# An antibody Fv against a DUF1918 domain

The binder, an antibody Fv, covers a patch of short strands and loops on a DUF1918 domain-containing protein from Actinomycetota, a surface mixing charged and nonpolar side chains. Every structure and outcome here comes from computer prediction, with no laboratory measurement behind it.

Target: MEIGTRVEVRNNFDHEWARGFEVIEVDMVSEEPAYRVKRTADGRPLPVWFTEDSIREERRGRGMWWV

Starting design: VH: EVQLVQSGAEVKKPGSSVKVSCKASGYTFSDYDINWVRQAPGQGLEWMGEIMPVLGIPFYAQKFQGRVTITADKSTSTAYMELSSLRSEDTAVYYCARSEFEEDGPHGFDYWGQGTTVTVSS VL: DIQMTQSPSSLSASVGDRVTITCRISENIGNNLAWYQQKPGKAPKLLIYAADNLEDGVPSRFSGSGSGTDFTLTISSLQPEDFATYYCQHQYGDEYTFGQGTKLEIK

Predicted complex (target, then binder):
Amino acid sequence: MEIGTRVEVRNNFDHEWARGFEVIEVDMVSEEPAYRVKRTADGRPLPVWFTEDSIREERRGRGMWWV
Amino acid sequence: EVQLVQSGAEVKKPGSSVKVSCKASGYTFSDYDINWVRQAPGQGLEWMGEIMPVLGIPFYAQKFQGRVTITADKSTSTAYMELSSLRSEDTAVYYCARSEFEEDGPHGFDYWGQGTTVTVSS
Amino acid sequence: DIQMTQSPSSLSASVGDRVTITCRISENIGNNLAWYQQKPGKAPKLLIYAADNLEDGVPSRFSGSGSGTDFTLTISSLQPEDFATYYCQHQYGDEYTFGQGTKLEIK
Repeated sequence: MEIGTRVEVRNNFDHEWARGFEVIEVDMVSEEPAYRVKRTADGRPLPVWFTEDSIREERRGRGMWWV
Repeated sequence: EVQLVQSGAEVKKPGSSVKVSCKASGYTFSDYDINWVRQAPGQGLEWMGEIMPVLGIPFYAQKFQGRVTITADKSTSTAYMELSSLRSEDTAVYYCARSEFEEDGPHGFDYWGQGTTVTVSS
Repeated sequence: DIQMTQSPSSLSASVGDRVTITCRISENIGNNLAWYQQKPGKAPKLLIYAADNLEDGVPSRFSGSGSGTDFTLTISSLQPEDFATYYCQHQYGDEYTFGQGTKLEIK
């Protein structure tokens, strides 16, 4: 998953997914990618890193895309 | 009908802490952020921070970093703001306010609590 | 740090006047600006969001304009109930900052 990809993220507590984020940083330390994201609505970076199991590409219906 | 109901007024001594609650009703709590804004007597509005209840992630204004803790309890639809190491200049009305974020950007703070007066005096 | 300058700090006007209040921001924030009205002893009330969108239930005499760094709130025909303090607020970047306010007094 690369910088600029639109994503959903989840917390590690109840695993509820949140929409409206974009990847701004990828770190490949220890062979697994970790991601930082920003909220697209206001551009605010989140202060935490997400592992692959807590991030996924955001889609709208039939491969529709946020445009 | 959307409501944000805050806890009652507090009188505190310098050096202590205060924790203000904001109970939300009339909407899905985790779909919106809760912001905290204060207003000292005769002064303007000052944003302190917010929380994203869906993720449990708070954001703090740099001025309050280290003194403010913002939390949310999704099971009770309640947000909390705790301010520590209180000083006389922390005397203010403290508001909670709801905000929404859409693809086209932020949509302002559309609903506000009634305010909680915190007085810090020796 | 994003700086906001709201002007004027205070202003007196008569019923029926057209009033403008400006907000200038130190960097381009697109349209991420809101306007609020606050009456004494009350919580602020959202008037305008995203620079020029009128919040539901707000009278049409209120309008917002501008983008980037310069924004304006206009009241086209001032009414007695418009006596209040008005705040701009940006909702961009790391912090949401309010302007210092404009106190509007009715002559």

Numbering is sequential along each chain, rather than following an antibody scheme.

## Around target Arg39

Q: Heavy-chain Phe101 rests on target Arg39, Ala41 and Asp42, while light-chain Tyr92 has no steady contact. Are F101L and Y92F together predicted to strengthen or weaken binding?

A: Neither; predicted binding stays about the same. The leucine keeps only target Arg39, and the new phenylalanine remains unengaged. New packing by heavy-chain Met52 on target Arg39 and Leu46 may compensate. The starting design stays.

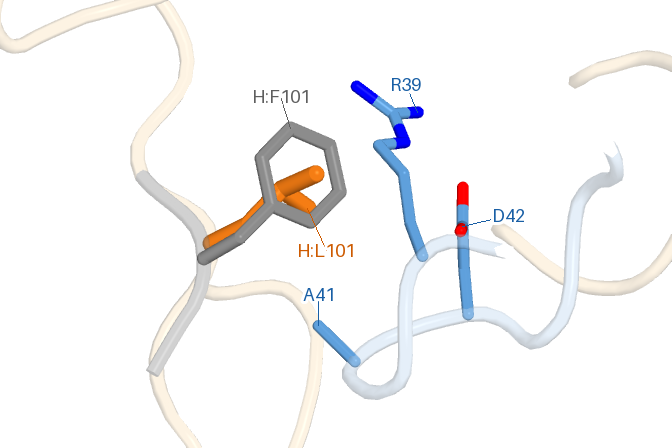
Heavy-chain F101L beside target Arg39, Ala41 and Asp42, with the old side chain gray, the new one orange and target residues blue. Dashes in these pictures mark polar contacts in a single prediction; a bond that most other predictions lack is treated as absent in the text.

Q: Heavy-chain Glu50 forms salt bridges with target Arg39 and Arg44. Heavy-chain Val54 lies against target Glu16 and Ala18, with a backbone hydrogen bond to Asn11. Weaker or stronger: predicted binding with E50D and V54H?

A: Neither, so both are dropped. The shorter aspartate reaches only target Arg44. Histidine preserves the packing and hydrogen-bonds to the backbone of target Glu16 instead of Asn11, so gains and losses may cancel.

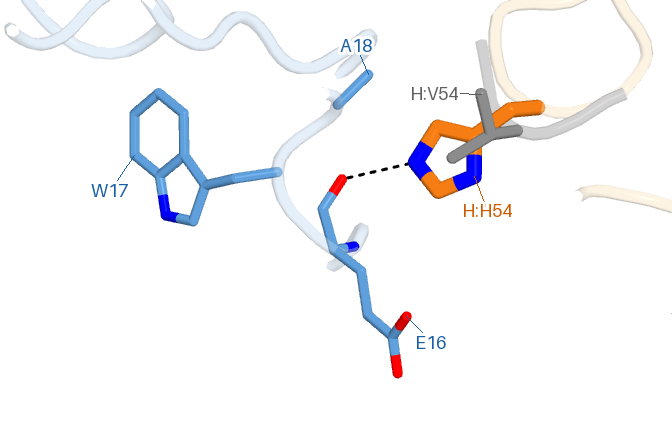
Heavy-chain V54H beside target Glu16, Trp17 and Ala18.

## The tip of CDR-H2

Q: Heavy-chain Val54 sits on target Glu16 and Ala18. Light-chain Tyr96 hydrogen-bonds to target Arg39 and Asp42 and leans on Arg44. Would a design with V54I and Y96T be expected to bind less well?

A: No, it is predicted to bind better, and becomes the best design so far. Isoleucine keeps valine's contacts, while threonine trades tyrosine's for a hydrogen bond to target Arg44. Fuller nonpolar packing or less crowding could help, but neither edit can claim the credit alone.

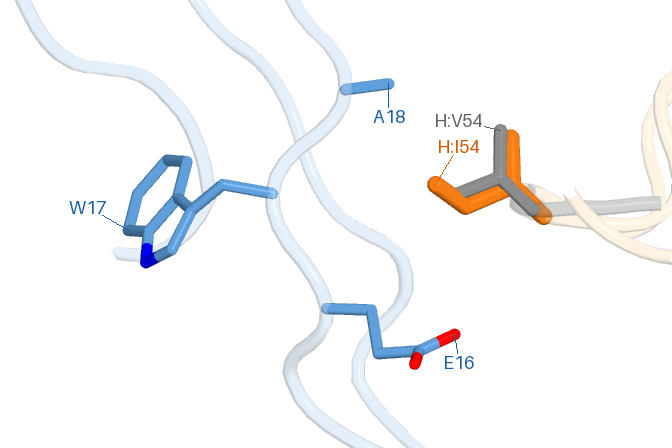
Heavy-chain V54I beside target Glu16, Trp17 and Ala18.

Q: Heavy-chain Ile54 now covers target Glu16 and Ala18. Is I54S predicted to improve on the best design so far?

A: No, it is a step backward, and isoleucine stays. Serine keeps the backbone hydrogen bond to target Asn11 but loses the packing, and heavy-chain Lys74 loses its salt bridge to target Glu16. Valine, histidine and isoleucine all cover this spot, suggesting that serine is too small.

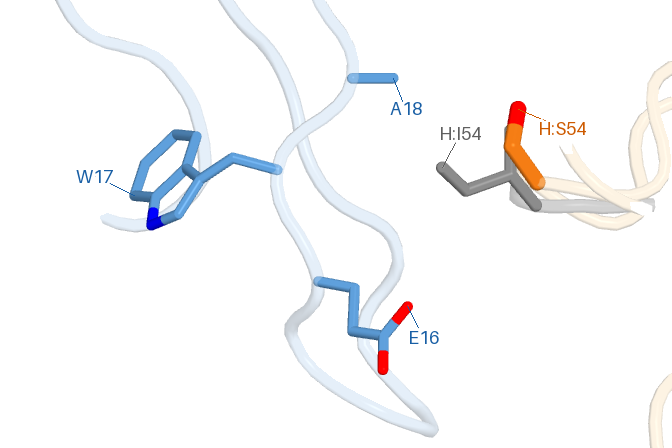
Heavy-chain I54S beside target Glu16, Trp17 and Ala18.

Q: Heavy-chain Leu55 nestles against target Val9, Arg10, Ala18 and Phe21. Is predicted binding lost with L55S?

A: Yes, it declines sharply, and leucine stays. The complex cannot be placed reliably, so the new contacts are unknown. A small polar side chain probably leaves this largely hydrophobic patch unfilled.

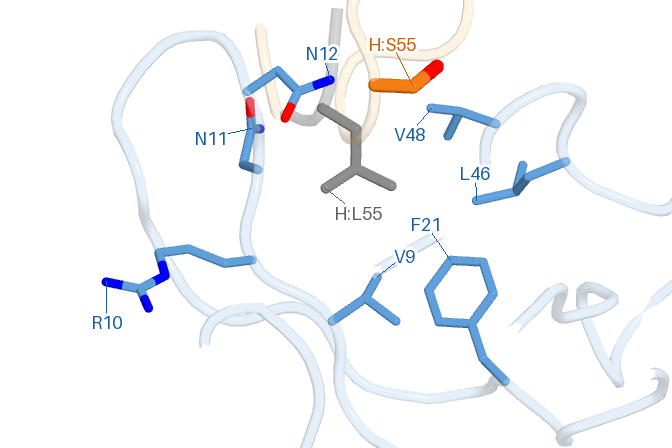
Heavy-chain L55S with nearby target residues including Val9, Arg10 and Phe21.

## CDR-L3 and neighboring loops

Q: Light-chain Glu95 makes a backbone hydrogen bond to target Arg44. Where does E95T land in the predictions, relative to the best design so far?

A: On par, and it is not kept. Threonine makes the same bond, as suits a contact that relies on the main chain.

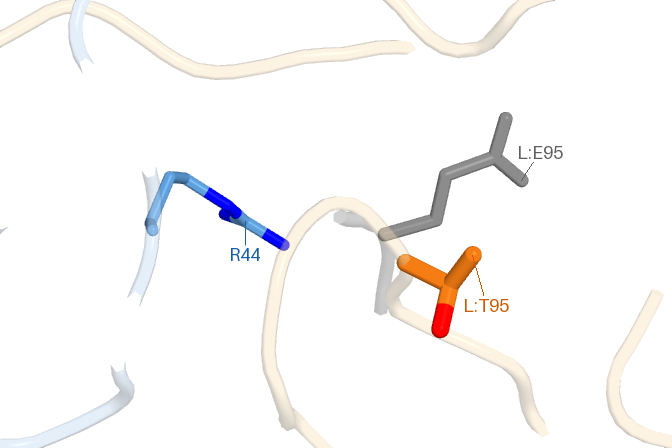
Light-chain E95T beside target Arg44.

Q: Heavy-chain Gly56 has no steady contact, and light-chain Asp94 only grazes target Arg44 and Pro45. Are G56D and D94E predicted to strengthen or weaken binding?

A: They are predicted to strengthen it, and both carry forward. The new aspartate brushes target Asn11, the glutamate settles on target Pro45, and heavy-chain Ile57 gains target Leu46. Glutamate's extra reach may help, though the two edits are not tested separately.

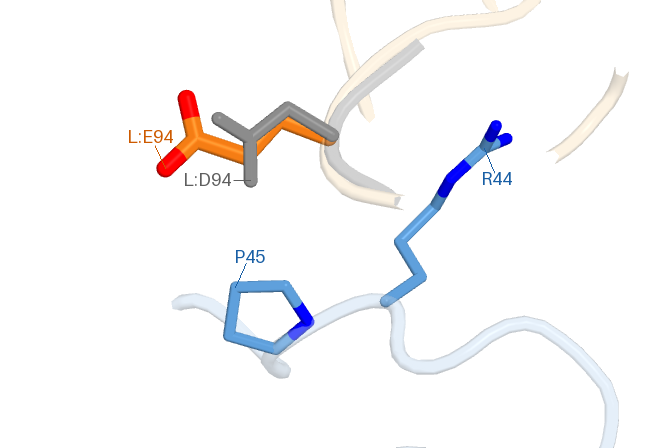
Light-chain D94E beside target Arg44 and Pro45.

Q: Heavy-chain Glu103 lies against target Trp65. Weaker or stronger: predicted binding with E103D?

A: Neither, and glutamate stays. Aspartate leaves the tryptophan and merely skims target Arg6, suggesting that the lost contact contributes little.

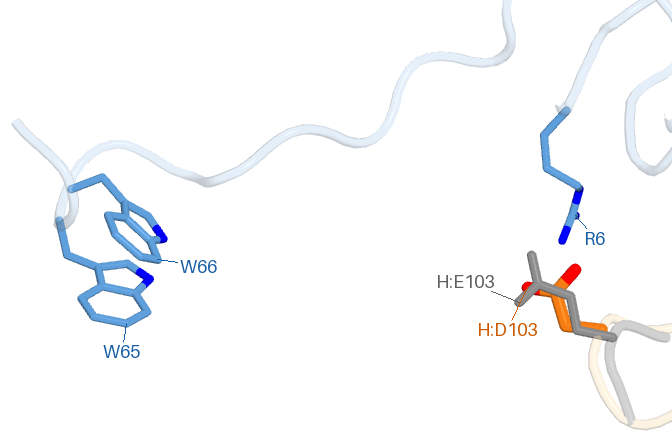
Heavy-chain E103D with target Arg6, Trp65 and Trp66.

Q: Light-chain Asn32 lightly touches target Ala41 and Asp42, and light-chain Glu95 has its backbone bond to target Arg44. Would N32Y with E95D be expected to bind less well?

A: No, about as well, and neither is adopted. Tyrosine hydrogen-bonds to the backbone of target Ala41 and rests on Asp42. However, light-chain Asp95 and Thr96 no longer hydrogen-bond to target Arg44, which may offset that gain.

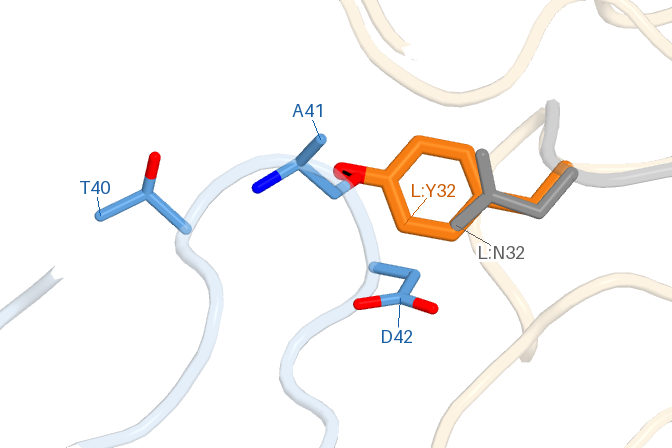
Light-chain N32Y beside target Thr40, Ala41 and Asp42.

Q: Heavy-chain Phe101 covers target Arg39, Ala41 and Asp42. Light-chain Gly93 makes backbone hydrogen bonds to target Asp42 and Arg44. Are F101M and G93D predicted to be an improvement?

A: No, the result is roughly equal, and both are dropped. Flexible methionine covers the same residues, so a ring seems unnecessary. The aspartate keeps the bond to target Asp42, while light-chain positions 93 and 95 lose theirs to target Arg44.

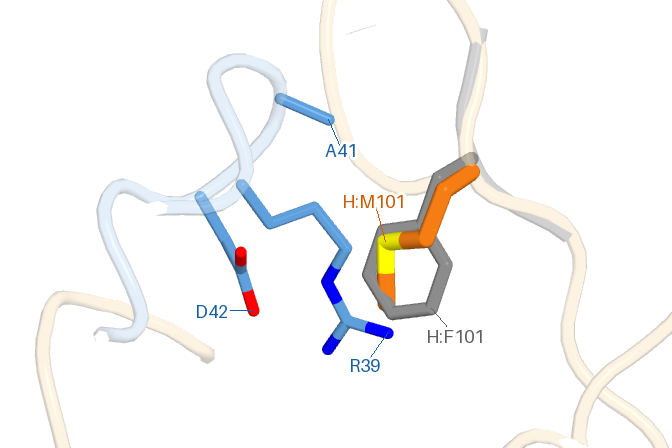
Heavy-chain F101M beside target Arg39, Ala41 and Asp42.

## The flanks of CDR-H2

Q: Heavy-chain Met52 packs against target Phe21, and light-chain Glu95 still bonds to target Arg44. Is predicted binding lost with M52R and E95S?

A: Yes, it declines, so neither is kept. The new arginine puts a positive charge near target Arg39, serine only grazes target Arg44, and heavy-chain Ile57 and Phe59 lose target Leu46. Charge repulsion is a plausible cause, though serine may contribute.

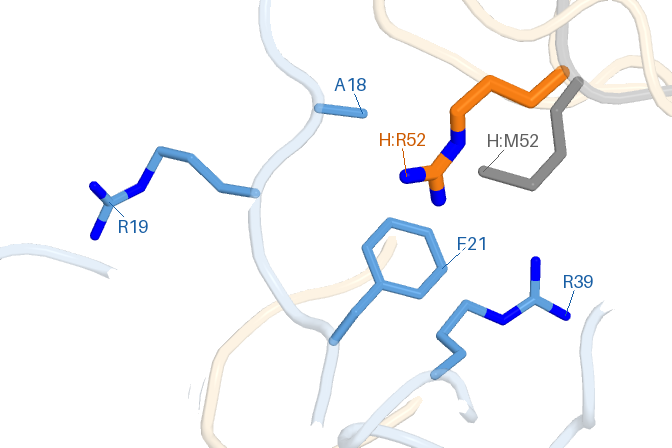
Heavy-chain M52R with target Ala18, Arg19, Phe21 and Arg39.

Q: Heavy-chain Met52 meets target Phe21, and heavy-chain Ile57 lies along target Leu46, Pro47 and Val48. Where does M52L with I57Y land in the predictions?

A: Far below the best design so far, which stands. Leucine scarcely reaches target Phe21 and Arg39. Tyrosine keeps target Leu46 and Val48 but swaps Pro47 for Phe50. Shape may matter here as well as hydrophobicity, although either edit could be responsible.

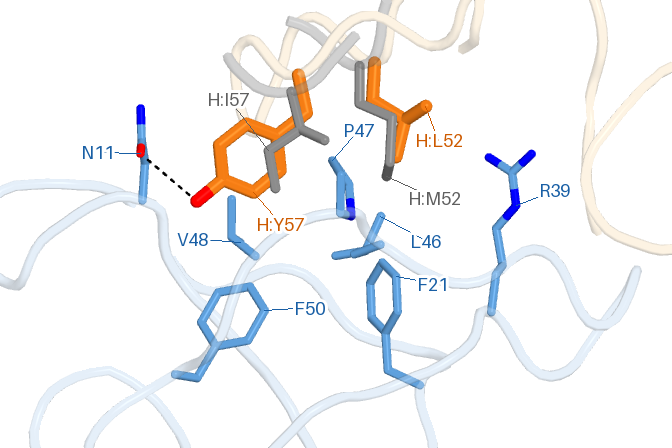
Heavy-chain I57Y and M52L with target residues including Phe21, Arg39, Leu46, Pro47, Val48 and Phe50.

## Around target Ala41 and Asp42

Q: Heavy-chain Glu103 touches target Trp65, and light-chain Gly93 bonds through its backbone to target Asp42 and Arg44. Are E103D and G93V together predicted to strengthen or weaken binding?

A: Neither; predicted binding holds steady, and the edits are dropped. The aspartate forms a salt bridge with target Arg6 but also approaches target Glu58, so attraction and repulsion may balance. Valine keeps the bond to target Asp42, while backbone bonding to target Arg44 shifts to light-chain Glu94.

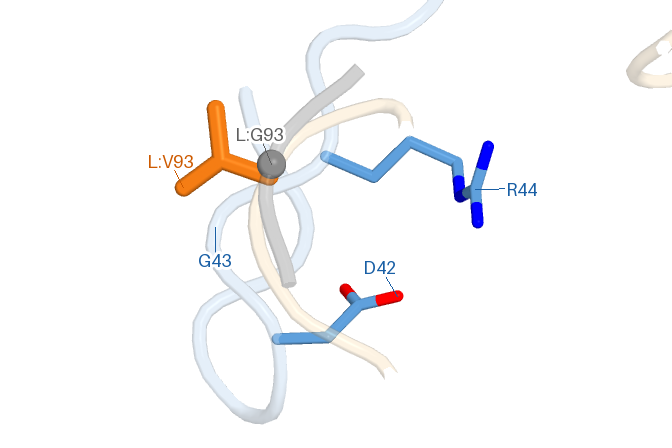
Light-chain G93V beside target Asp42, Gly43 and Arg44.

Q: Heavy-chain Phe101 rests on target Arg39, Ala41 and Asp42, and heavy-chain Glu103 on target Trp65. Weaker or stronger: predicted binding with F101D and E103W?

A: Weaker, and neither carries forward. Aspartate makes no lasting contact, and tryptophan only brushes target Ala41. Losing the nonpolar cover at heavy-chain position 101 is a likely cost, though the tryptophan may also hurt.

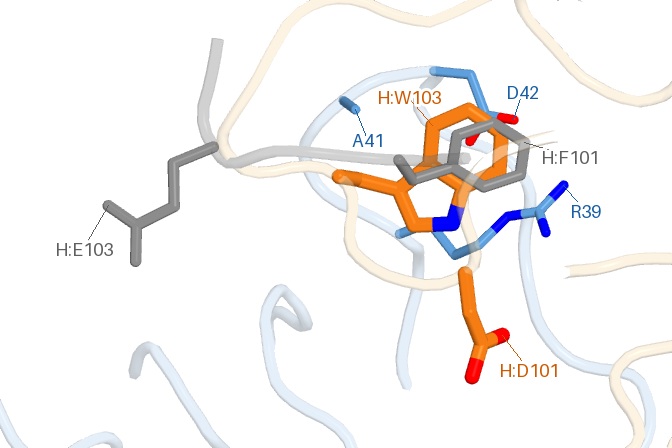
Heavy-chain F101D and E103W with target Arg39, Ala41 and Asp42, the old binder laid onto the new pose.

Q: Heavy-chain Phe101 still has those same contacts. Would F101L, this time alone, be expected to bind less well than the best design so far?

A: No, it is predicted to bind better, and is kept. Leucine covers target Arg39 and Ala41, while light-chain Gln91 now packs against target Asp42 and hydrogen-bonds to it. The smaller side chain may make room for that pairing, outweighing the new closeness of heavy-chain Glu50 to the like-charged target Asp42. The earlier neutral result with leucine involved a different background and an accompanying edit.

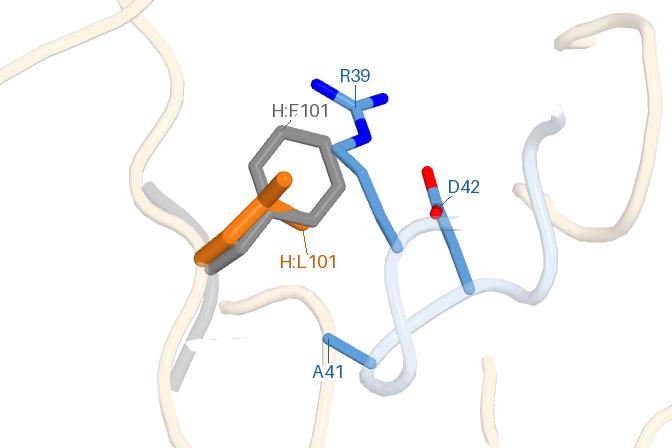
Heavy-chain F101L beside target Arg39, Ala41 and Asp42.

Q: Heavy-chain Glu50 bridges target Arg39 and Arg44 while lying near Asp42, and heavy-chain Leu101 covers target Arg39 and Ala41. Are E50Y and L101R predicted to be an improvement?

A: No, they are a large step backward and are discarded. Tyrosine hydrogen-bonds to target Arg39 and leans on Arg44, but both salt bridges vanish. The new arginine touches only target Arg39, and heavy-chain Trp47 loses target Arg44. Removing an acid and adding a base probably both suit these arginines poorly.

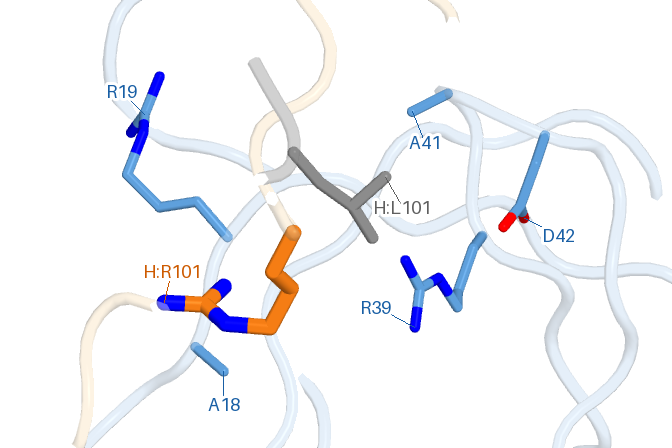
Heavy-chain L101R with target residues including Arg39, Ala41 and Asp42.

Q: Heavy-chain His107 has no steady contact, and light-chain Thr96 hydrogen-bonds to target Arg44. Is predicted binding lost with H107G and T96Y?

A: Yes, it declines, and both are dropped. Tyrosine regains its hydrogen bonds to target Arg39 and Asp42, but light-chain Gln91 loses target Asp42. The ring may displace the glutamine, or the glycine, which makes no steady contact, may loosen CDR-H3.

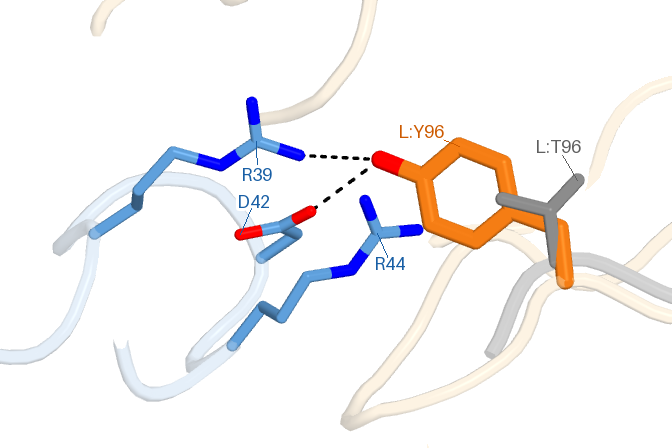
Light-chain T96Y beside target Arg39, Asp42 and Arg44.

## The whole interface

The best design overall carries heavy-chain V54I, G56D and F101L with light-chain D94E and Y96T. It is predicted to bind far better than the starting design, with moderate confidence in the modelled interface.

Final design: VH: EVQLVQSGAEVKKPGSSVKVSCKASGYTFSDYDINWVRQAPGQGLEWMGEIMPILDIPFYAQKFQGRVTITADKSTSTAYMELSSLRSEDTAVYYCARSELEEDGPHGFDYWGQGTTVTVSS VL: DIQMTQSPSSLSASVGDRVTITCRISENIGNNLAWYQQKPGKAPKLLIYAADNLEDGVPSRFSGSGSGTDFTLTISSLQPEDFATYYCQHQYGEETTFGQGTKLEIK

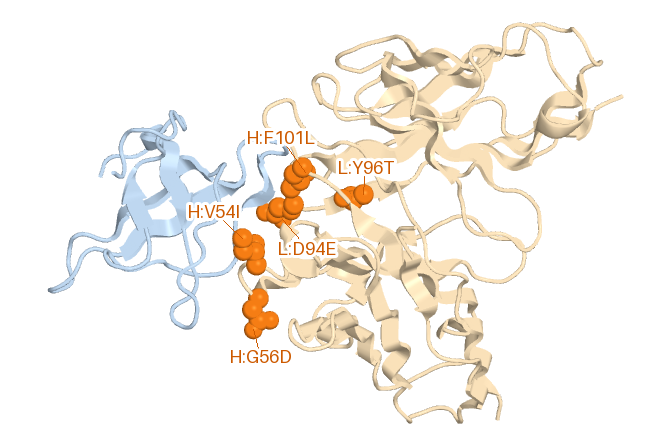
The final complex, with the target pale blue, the binder pale orange and side chains that differ from the start as orange spheres.

The predictions favor nonpolar side chains along CDR-H2. Heavy-chain Leu55 covers target Val9, Arg10, Ala18 and Phe21, and heavy-chain Ile54 covers target Glu16 and Ala18. Heavy-chain Met52, Ile57 and Phe59 extend this surface from target Phe21 to Leu46 and Pro47.

Target Arg39 and Arg44 appear to want acidic partners, supplied by heavy-chain Asp33 and Glu50, with a modest hydrophobic side chain such as leucine at heavy-chain position 101. On the light chain, the favored arrangement has Gln91 bonding to target Asp42, Glu94 on target Pro45, and a small Thr96 bonding to target Arg44. Light-chain positions 93 and 95 work through their backbones and tolerate several side chains.

The predictions argue against serine at heavy-chain positions 54 and 55. Less certainly, because those edits come in pairs, they disfavor positive charge near target Arg39, loss of the acid at heavy-chain position 50, a charged residue at heavy-chain position 101, and reshaping heavy-chain positions 52 and 57 together.